Student: The target is an SDR family NAD(P)-dependent oxidoreductase from Legionella, possibly one domain of it: MKTLVITGISRGIGLEIARIFLDKDWTVIGTSTSGYSPIKHKNLRTYKLDLAISEHIDAFAKNLPKIDVLINNAAVLLEEWNEEKINMSLLKKTFAINLFGTVELTEKCIPKFNDGAQIINISSGWGAFSSNNSPFQPHYKMSNYLGPVVWNKNQEK

The starting design is a 63-residue minibinder: MLMAEIIIIVQGKDGKEREIARTEMTLEKFNEYIEKNGLMVSELPIDDPDIVMINIIITVYEN

Folding the sequences together gives this model.
Amino acid sequence: MKTLVITGISRGIGLEIARIFLDKDWTVIGTSTSGYSPIKHKNLRTYKLDLAISEHIDAFAKNLPKIDVLINNAAVLLEEWNEEKINMSLLKKTFAINLFGTVELTEKCIPKFNDGAQIINISSGWGAFSSNNSPFQPHYKMSNYLGPVVWNKNQEK
Amino acid sequence: MLMAEIIIIVQGKDGKEREIARTEMTLEKFNEYIEKNGLMVSELPIDDPDIVMINIIITVYEN
């Protein structure tokens, strides 16, 4: 039986991914900031995890079994869809939480990986770059992508 | 009209990255796809022992 760790399963994309893996008879270890999940399943365990808090990440990773897939899906979206202007303060907070928390979690999960384990990173551009055709939009896409690239370079050691 | 672009990039054990999919659809179709297929998780190369990382880049933009 294979084990998935996935962050952010209280709703949205992460919730639907968790359902699919449970339907495939995976053990699923999911997180949310509240510890809540609407899924009731015997192979699901849900933990409270705030990616802004290193102590949460430490405790979570230390108690993991060996895992086969890590899905980095949790993201903070600090803006509303009806905003038409980029709020740089909220955008900076979003990057700091999502990038730093994701990298720390991934690094601390590596000792728990089985041979052939895979990392799946879900980069979200929800909200901040929903406006059209700005040259700035490609840079934001690349910034969301930089987390995995930086992590990969550190693994070269 | 809001659009969603999905790019899937894999990284092998050799450290090389390659794009394996690039798809655009309306945001409405994307949301239907998520509800039905969970972001194509069933179609990802999860069982490929030579792939160590899969990056799924989702960009929502106005066309």
């Amino acid at each position: 039986m294979k084990t998935l760790v996935i962050t952010g399963i209280s709703r949205g994309i992460g919730l639907e991914i968790a359902r699919i893996f449970l339907d495939k008879d995976w053990t699923v270890i999911g997180t949310s900031t509240s510890g809540y999940s609407p899924i009731k399943h015997k192979n699901l365990r849900t933990y409270k995890l705030d990616l802004a808090i290193s102590e949460h990440i430490d405790a979570f990773a230390k108690n993991l079994p060996k895992i086969d897939v890590l899905i980095n899906n949790a993201a903070v979206l600090l803006e509303e869809w009806n905003e038409e202007k980029i709020n740089m303060s909220l955008l900076k907070k979003t990057f700091a939480i999502n990038l730093f928390g994701t990298v720390e979690l991934t690094e601390k999960c590596i000792p728990k990986f089985n041979d052939g384990a895979q990392i799946i990173n879900i980069s979200s551009g929800w909200g901040a770059f929903s406006s059209n055709n700005s040259p700035f939009q490609p840079h934001y896409k690349m910034s969301n992508y930089l987390g995995p690239v930086v992590w990969n370079k550190n693994q070269e050691k | 009209m809001l659009m969603a672009e999905i790019i899937i990039i894999v990284q092998g054990k050799d450290g090389k990255e390659r794009e394996i999919a690039r798809t655009e659809m309306t945001l409405e179709k994307f949301n239907e796809y998520i509800e039905k297929n969970g972001l194509m998780v069933s179609e990802l190369p999860i069982d490929d022992p030579d792939i160590v990382m899969i990056n799924i880049i989702i960009t929502v933009y106005e066309n």

Where do they meet?

Tutor: All structures and outcomes here are computed, and none is measured. The binder's third strand pairs with the target's backbone from Ile119 to Gly125. The binder loop before that strand covers the target's hydrophobic Ile13, Ile17, Phe21, Ile120 and Ile122, and makes backbone hydrogen bonds to target Gln118.

Student: Round one is I46L. In that loop, binder Ile46 rests against target Phe21 and Ile120, with a backbone hydrogen bond to Gln118. Is the variant a tighter or a looser binder?

Tutor: Tighter, by prediction, so it becomes the incumbent. Leu46 keeps only the Phe21 contact, and the binder shifts. Leucine branches farther from the backbone and may fit more comfortably, but the contacts alone don't explain the gain.

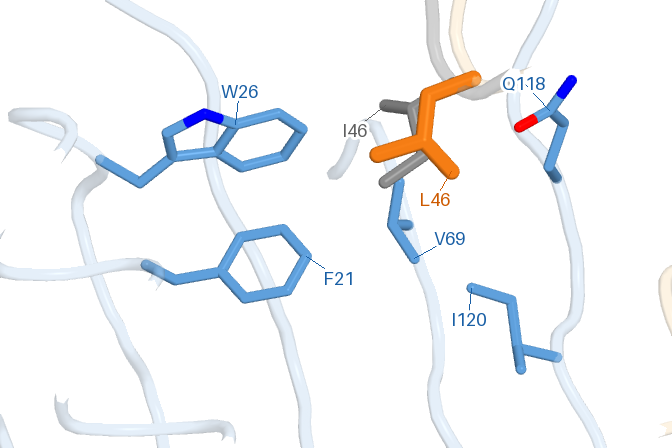
I46L, with the old side chain gray, the new one orange, and target residues including Phe21, Gln118 and Ile120 blue. Each close-up shows one of several predicted models, with close polar atoms joined by dashes; a bond that most other predictions lack is treated as absent in the text.

Student: L46E/I57V replaces that leucine on target Phe21, along with binder Ile57, which grazes target Ser123, Ser124 and Gly125. Does it lose affinity?

Tutor: Yes, predicted affinity is lost. Glu46 finds no steady partner, while Val57 brushes target Ser123 and His139. A charge may suit this hydrophobic patch poorly, though either change could be responsible.

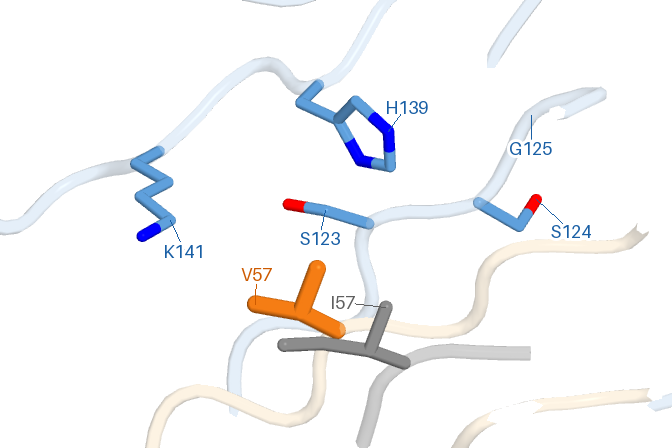
I57V with target Ser123, Ser124, Gly125 and His139.

Student: Ile34, in the binder's helix, lies against target Ile13 and Glu16. After I34L, how well does it bind?

Tutor: About as well as before, in the prediction, so the incumbent stays. Leu34 keeps Ile13 but loses Glu16, while binder Ser42 reaches target Lys24, perhaps compensating.

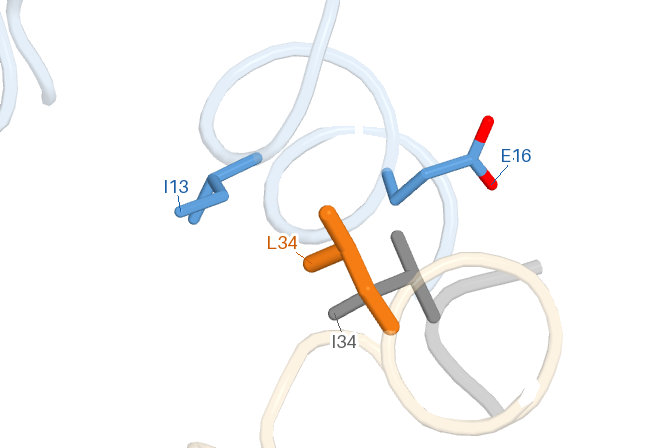
I34L with target Ile13 and Glu16.

Student: Binder loop residue Ile51 makes a backbone hydrogen bond to target Gln118. Is I51M tighter or looser than the incumbent?

Tutor: Looser, as modelled. The bond survives, but binder Leu39 leaves target Ile13. Flexible methionine may support the loop less well.

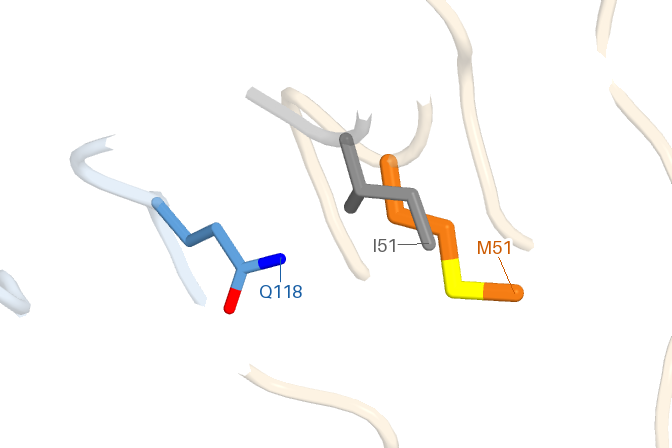
I51M with target Gln118.

Student: L46V changes the binder's leucine on target Phe21. Does it lose affinity?

Tutor: Yes, and the predicted loss is large. Val46 makes a backbone hydrogen bond to target Gln118 but no longer packs against Phe21. Its short side chain, branched beside the backbone, may fit this loop badly.

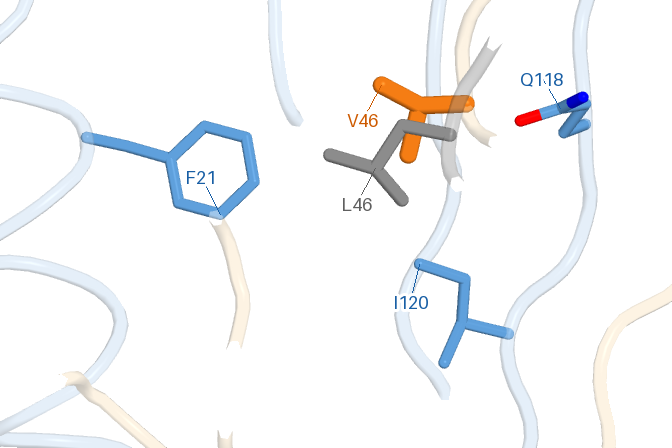
L46V with target Phe21, Gln118 and Ile120.

Student: V52W/I57Q alters the binder's third strand, where Val52 pairs with target Ile119 and Ile57 skims target residues 123 to 125. How well does it bind?

Tutor: It is expected to bind less well. Trp52 keeps the pairing and adds packing against Ile119, while Gln57 just reaches Ser123. The bulky ring or the loss of two strand-favoring residues might outweigh that added contact.

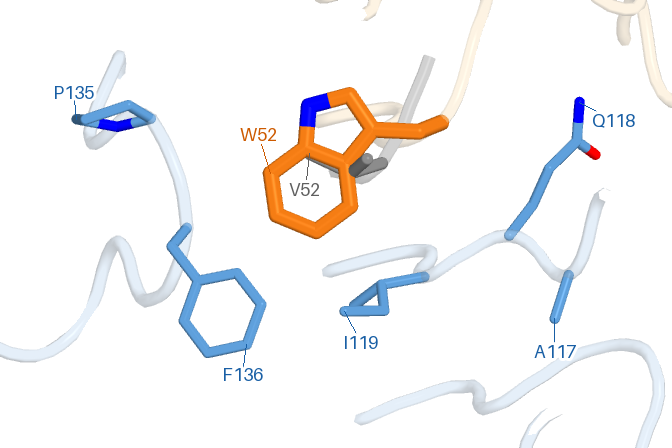
V52W with target Ala117, Gln118 and Ile119.

Student: In the same strand, binder Ile54 pairs with target Ile119 and Asn121 and leans on Ile120. Is I54G tighter or looser?

Tutor: Predicted to be looser. Gly54 still pairs but has no side chain for Ile120. Binder Asp48 and Ile51 lose their bonds to target Gln118, as does binder Asn55 to target Asn121. Glycine probably costs both packing and strand rigidity.

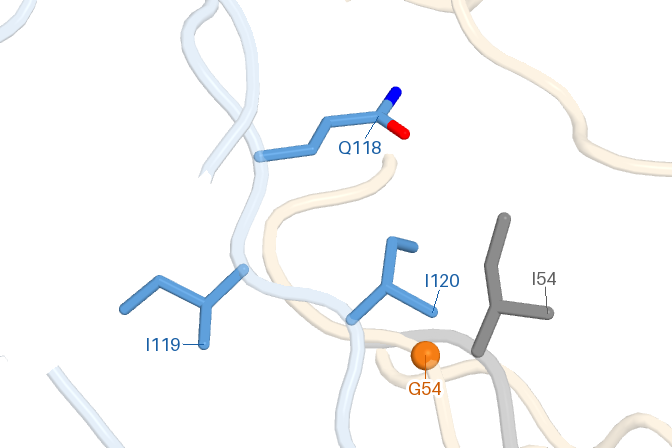
I54G with target Gln118, Ile119 and Ile120.

Student: Asp47, in the binder's loop, forms a salt bridge with target Lys2. Does D47E lose affinity?

Tutor: No, computed affinity is preserved, and the incumbent stands. Glu47 keeps the bridge, suggesting that either length of acidic side chain can reach the lysine.

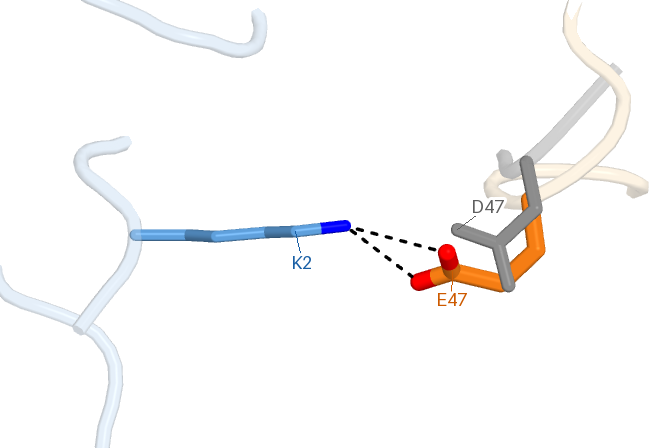
D47E with target Lys2.

Student: Binder loop residue Leu39 touches target Ile13 and Ile122. How is binding after L39F?

Tutor: Much the same, by prediction. Phe39 adds target Ile17, but binder Val41 loses that contact and binder Ile34 loses target Ile13. The larger ring seems merely to redistribute the packing, and it isn't kept.

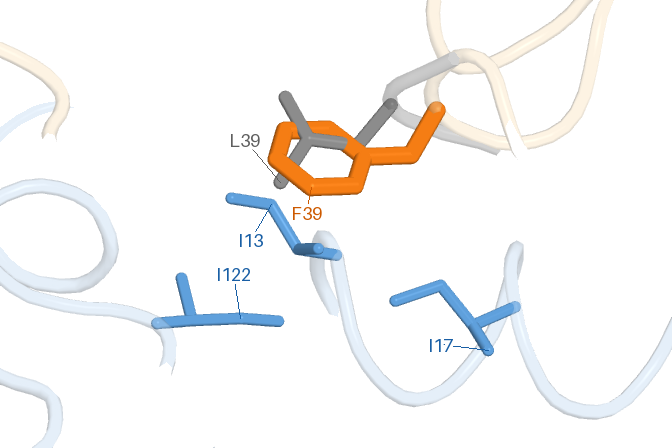
L39F with target Ile13, Ile17 and Ile122.

Student: E17P/D48V changes the binder's Glu17, which grazes target Asn144 from the second strand, and its loop residue Asp48, backbone-bonded to target Gln118. Tighter or looser?

Tutor: Looser, the prediction says. Pro17 has no stable target contact, and Val48 only brushes Gln118. Proline may disturb the strand, or valine the loop; this pair cannot separate them.

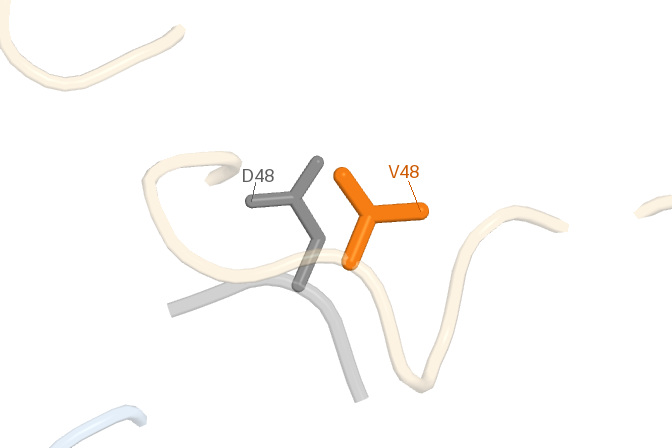
D48V, with no target residue near enough to draw.

Student: Leu27, in the binder's helix, has no lasting target contact. Does L27N lose affinity?

Tutor: No, modelled affinity holds, and the incumbent remains. Asn27 also stays off the target and the binder sits as before, which probably explains the tolerance.

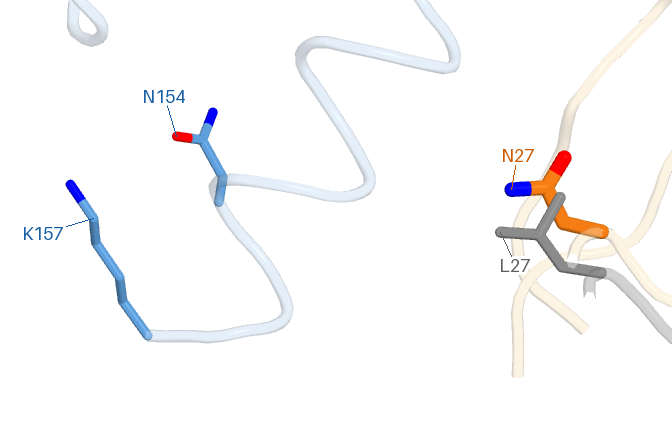
L27N with target Asn154 and Lys157.

Student: I54Q returns to the binder's strand residue on target Ile120. How well does that bind?

Tutor: About as well as the incumbent, as computed, so it isn't adopted. Gln54 keeps the pairing and packing, and hydrogen-bonds to target Gln118 as binder Asp48 and Ile51 let go of it. Glutamine's methylene groups may supply the packing that glycine lacks.

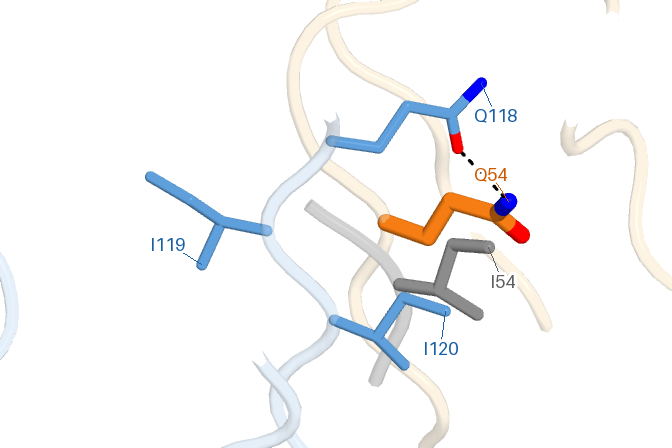
I54Q with target Gln118, Ile119 and Ile120.

Student: L46E/N55Q replaces binder Leu46, on target Phe21, and binder strand residue Asn55, hydrogen-bonded to target Asn121. Tighter or looser?

Tutor: Far looser, by prediction, with the binder's placement too uncertain to assign contacts. Both Glu46 variants fare worse, which casts suspicion on the charge, but neither isolates it.

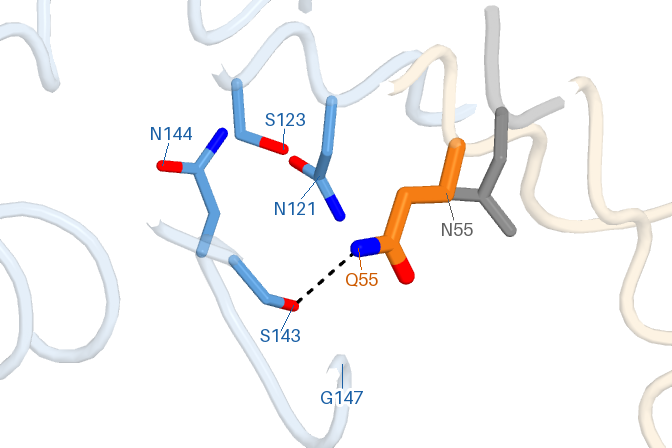
N55Q with target Asn121, Ser123 and Asn144.

Student: L46S puts serine in place of the binder's leucine on target Phe21. Is affinity lost?

Tutor: No, predicted affinity is preserved, though Leu46 stays. Ser46 trades Phe21 for a backbone hydrogen bond to target Gln118, just as valine does, so losing Phe21 cannot alone explain valine's result. Unbranched serine may let the binder resettle: its Pro45 now meets target Val69, and its Leu2 target Trp126.

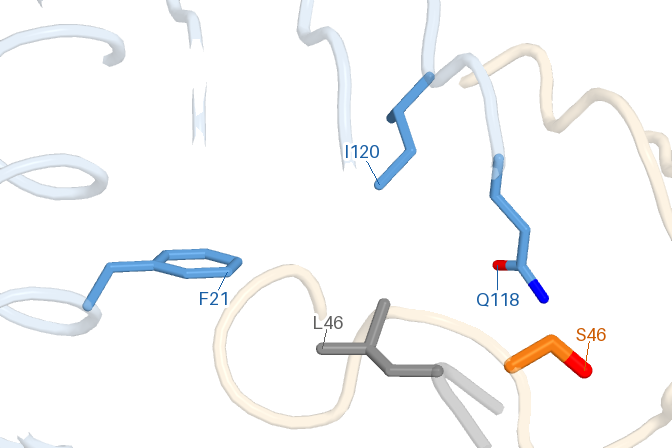
L46S with target Phe21, Gln118 and Ile120.

Student: I54V shortens the binder's side chain on target Ile120. How well does it bind?

Tutor: It is expected to bind about as before, leaving the incumbent in place. Val54 retains the pairing and Ile120. With glutamine and glycine, this suggests that having a side chain to pack matters more than its identity.

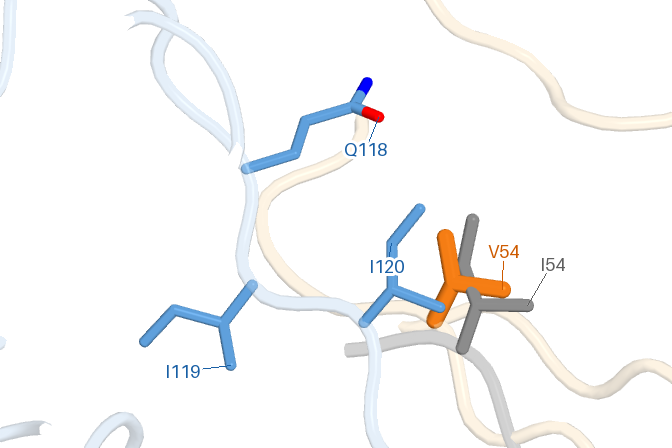
I54V with target Gln118, Ile119 and Ile120.

Student: Lys36, in the binder's helix, has no steady partner on the target. Is K36R tighter or looser?

Tutor: Neither; computed affinity matches the incumbent, which stays. Arg36 keeps the charge and likewise finds no partner, so the interface probably feels little difference.

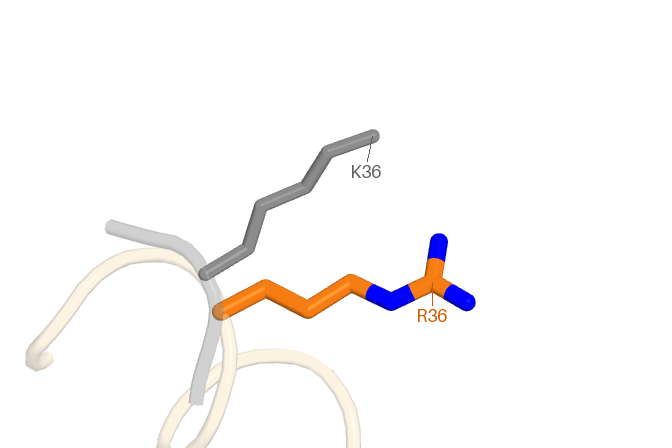
K36R, with no target residue near enough to draw.

Student: M40K/S42Y changes two binder loop residues, neither in steady contact with the target. Does it lose affinity?

Tutor: No, it gains predicted affinity and becomes the incumbent. Lys40 stays unengaged, while Tyr42 settles against target Ile20, Phe21, Lys24 and Trp26. An aromatic ring can cover those hydrophobic groups and the lysine's carbon chain as serine cannot. That is a plausible reason, but neither change is tried alone.

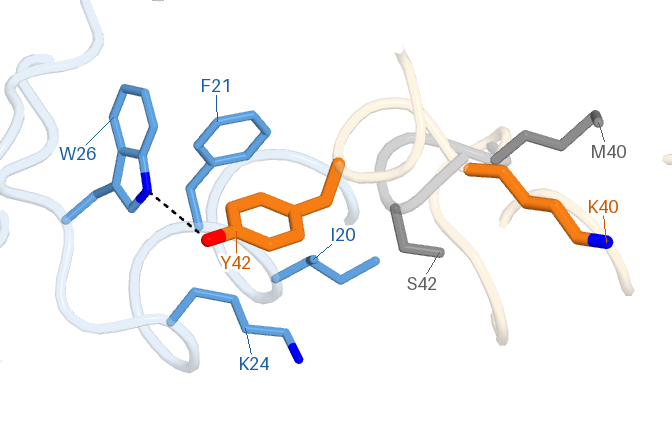
M40K/S42Y with target Ile20, Phe21, Lys24 and Trp26.

Student: Asn37, in the binder's helix, lightly contacts target Ile20. After N37T, how well does it bind?

Tutor: Better than before, by prediction, and the change is kept. Thr37 still only grazes Ile20, while the binder shifts. Its methyl group may suit that hydrophobic neighbor, but the contacts offer no clear explanation.

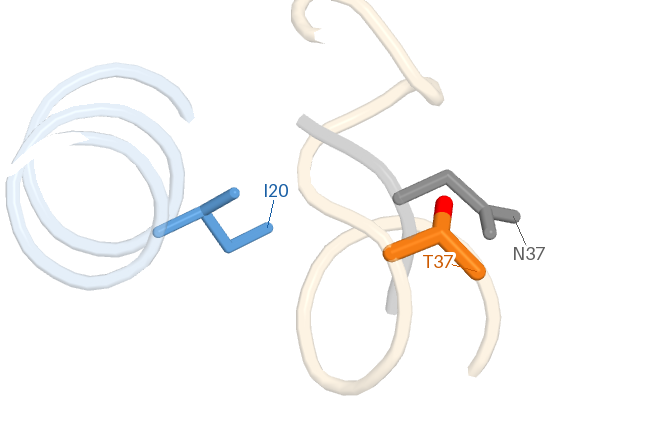
N37T with target Ile20.

Student: Which design is best overall?

Tutor: The one carrying N37T/M40K/S42Y/I46L, predicted to bind far better than the start: MLMAEIIIIVQGKDGKEREIARTEMTLEKFNEYIEKTGLKVYELPLDDPDIVMINIIITVYEN

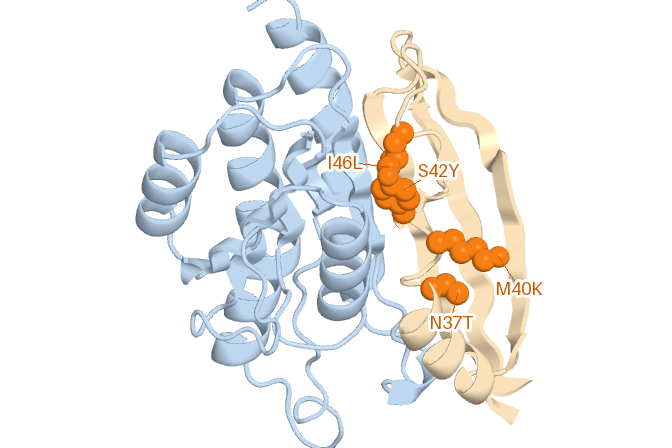
The final complex, with the target pale blue, the binder pale orange and the changed side chains as orange spheres.

Student: So what does this target want from a binder?

Tutor: The predictions favor a strand paired along target Ile119 to Gly125, beside a loop that covers the hydrophobic helix face and offers backbone hydrogen bonds to target Gln118. In the confidently modelled final interface, binder Ile34, Leu39 and Val41 cover target Ile13, Ile17 and Phe21, and aromatic Tyr42, introduced with Lys40, extends that cover to target Trp26.

On the binder, they favor threonine at 37, isoleucine over methionine at 51, and leucine at 46, where serine is tolerated. Either acidic residue at 47 reaches target Lys2, and isoleucine, valine or glutamine at 54 supplies packing against target Ile120.

They disfavor valine at 46 and glycine at 54. Glutamate at 46, tryptophan at 52 and proline at 17 are also suspect, although each appears only alongside another change.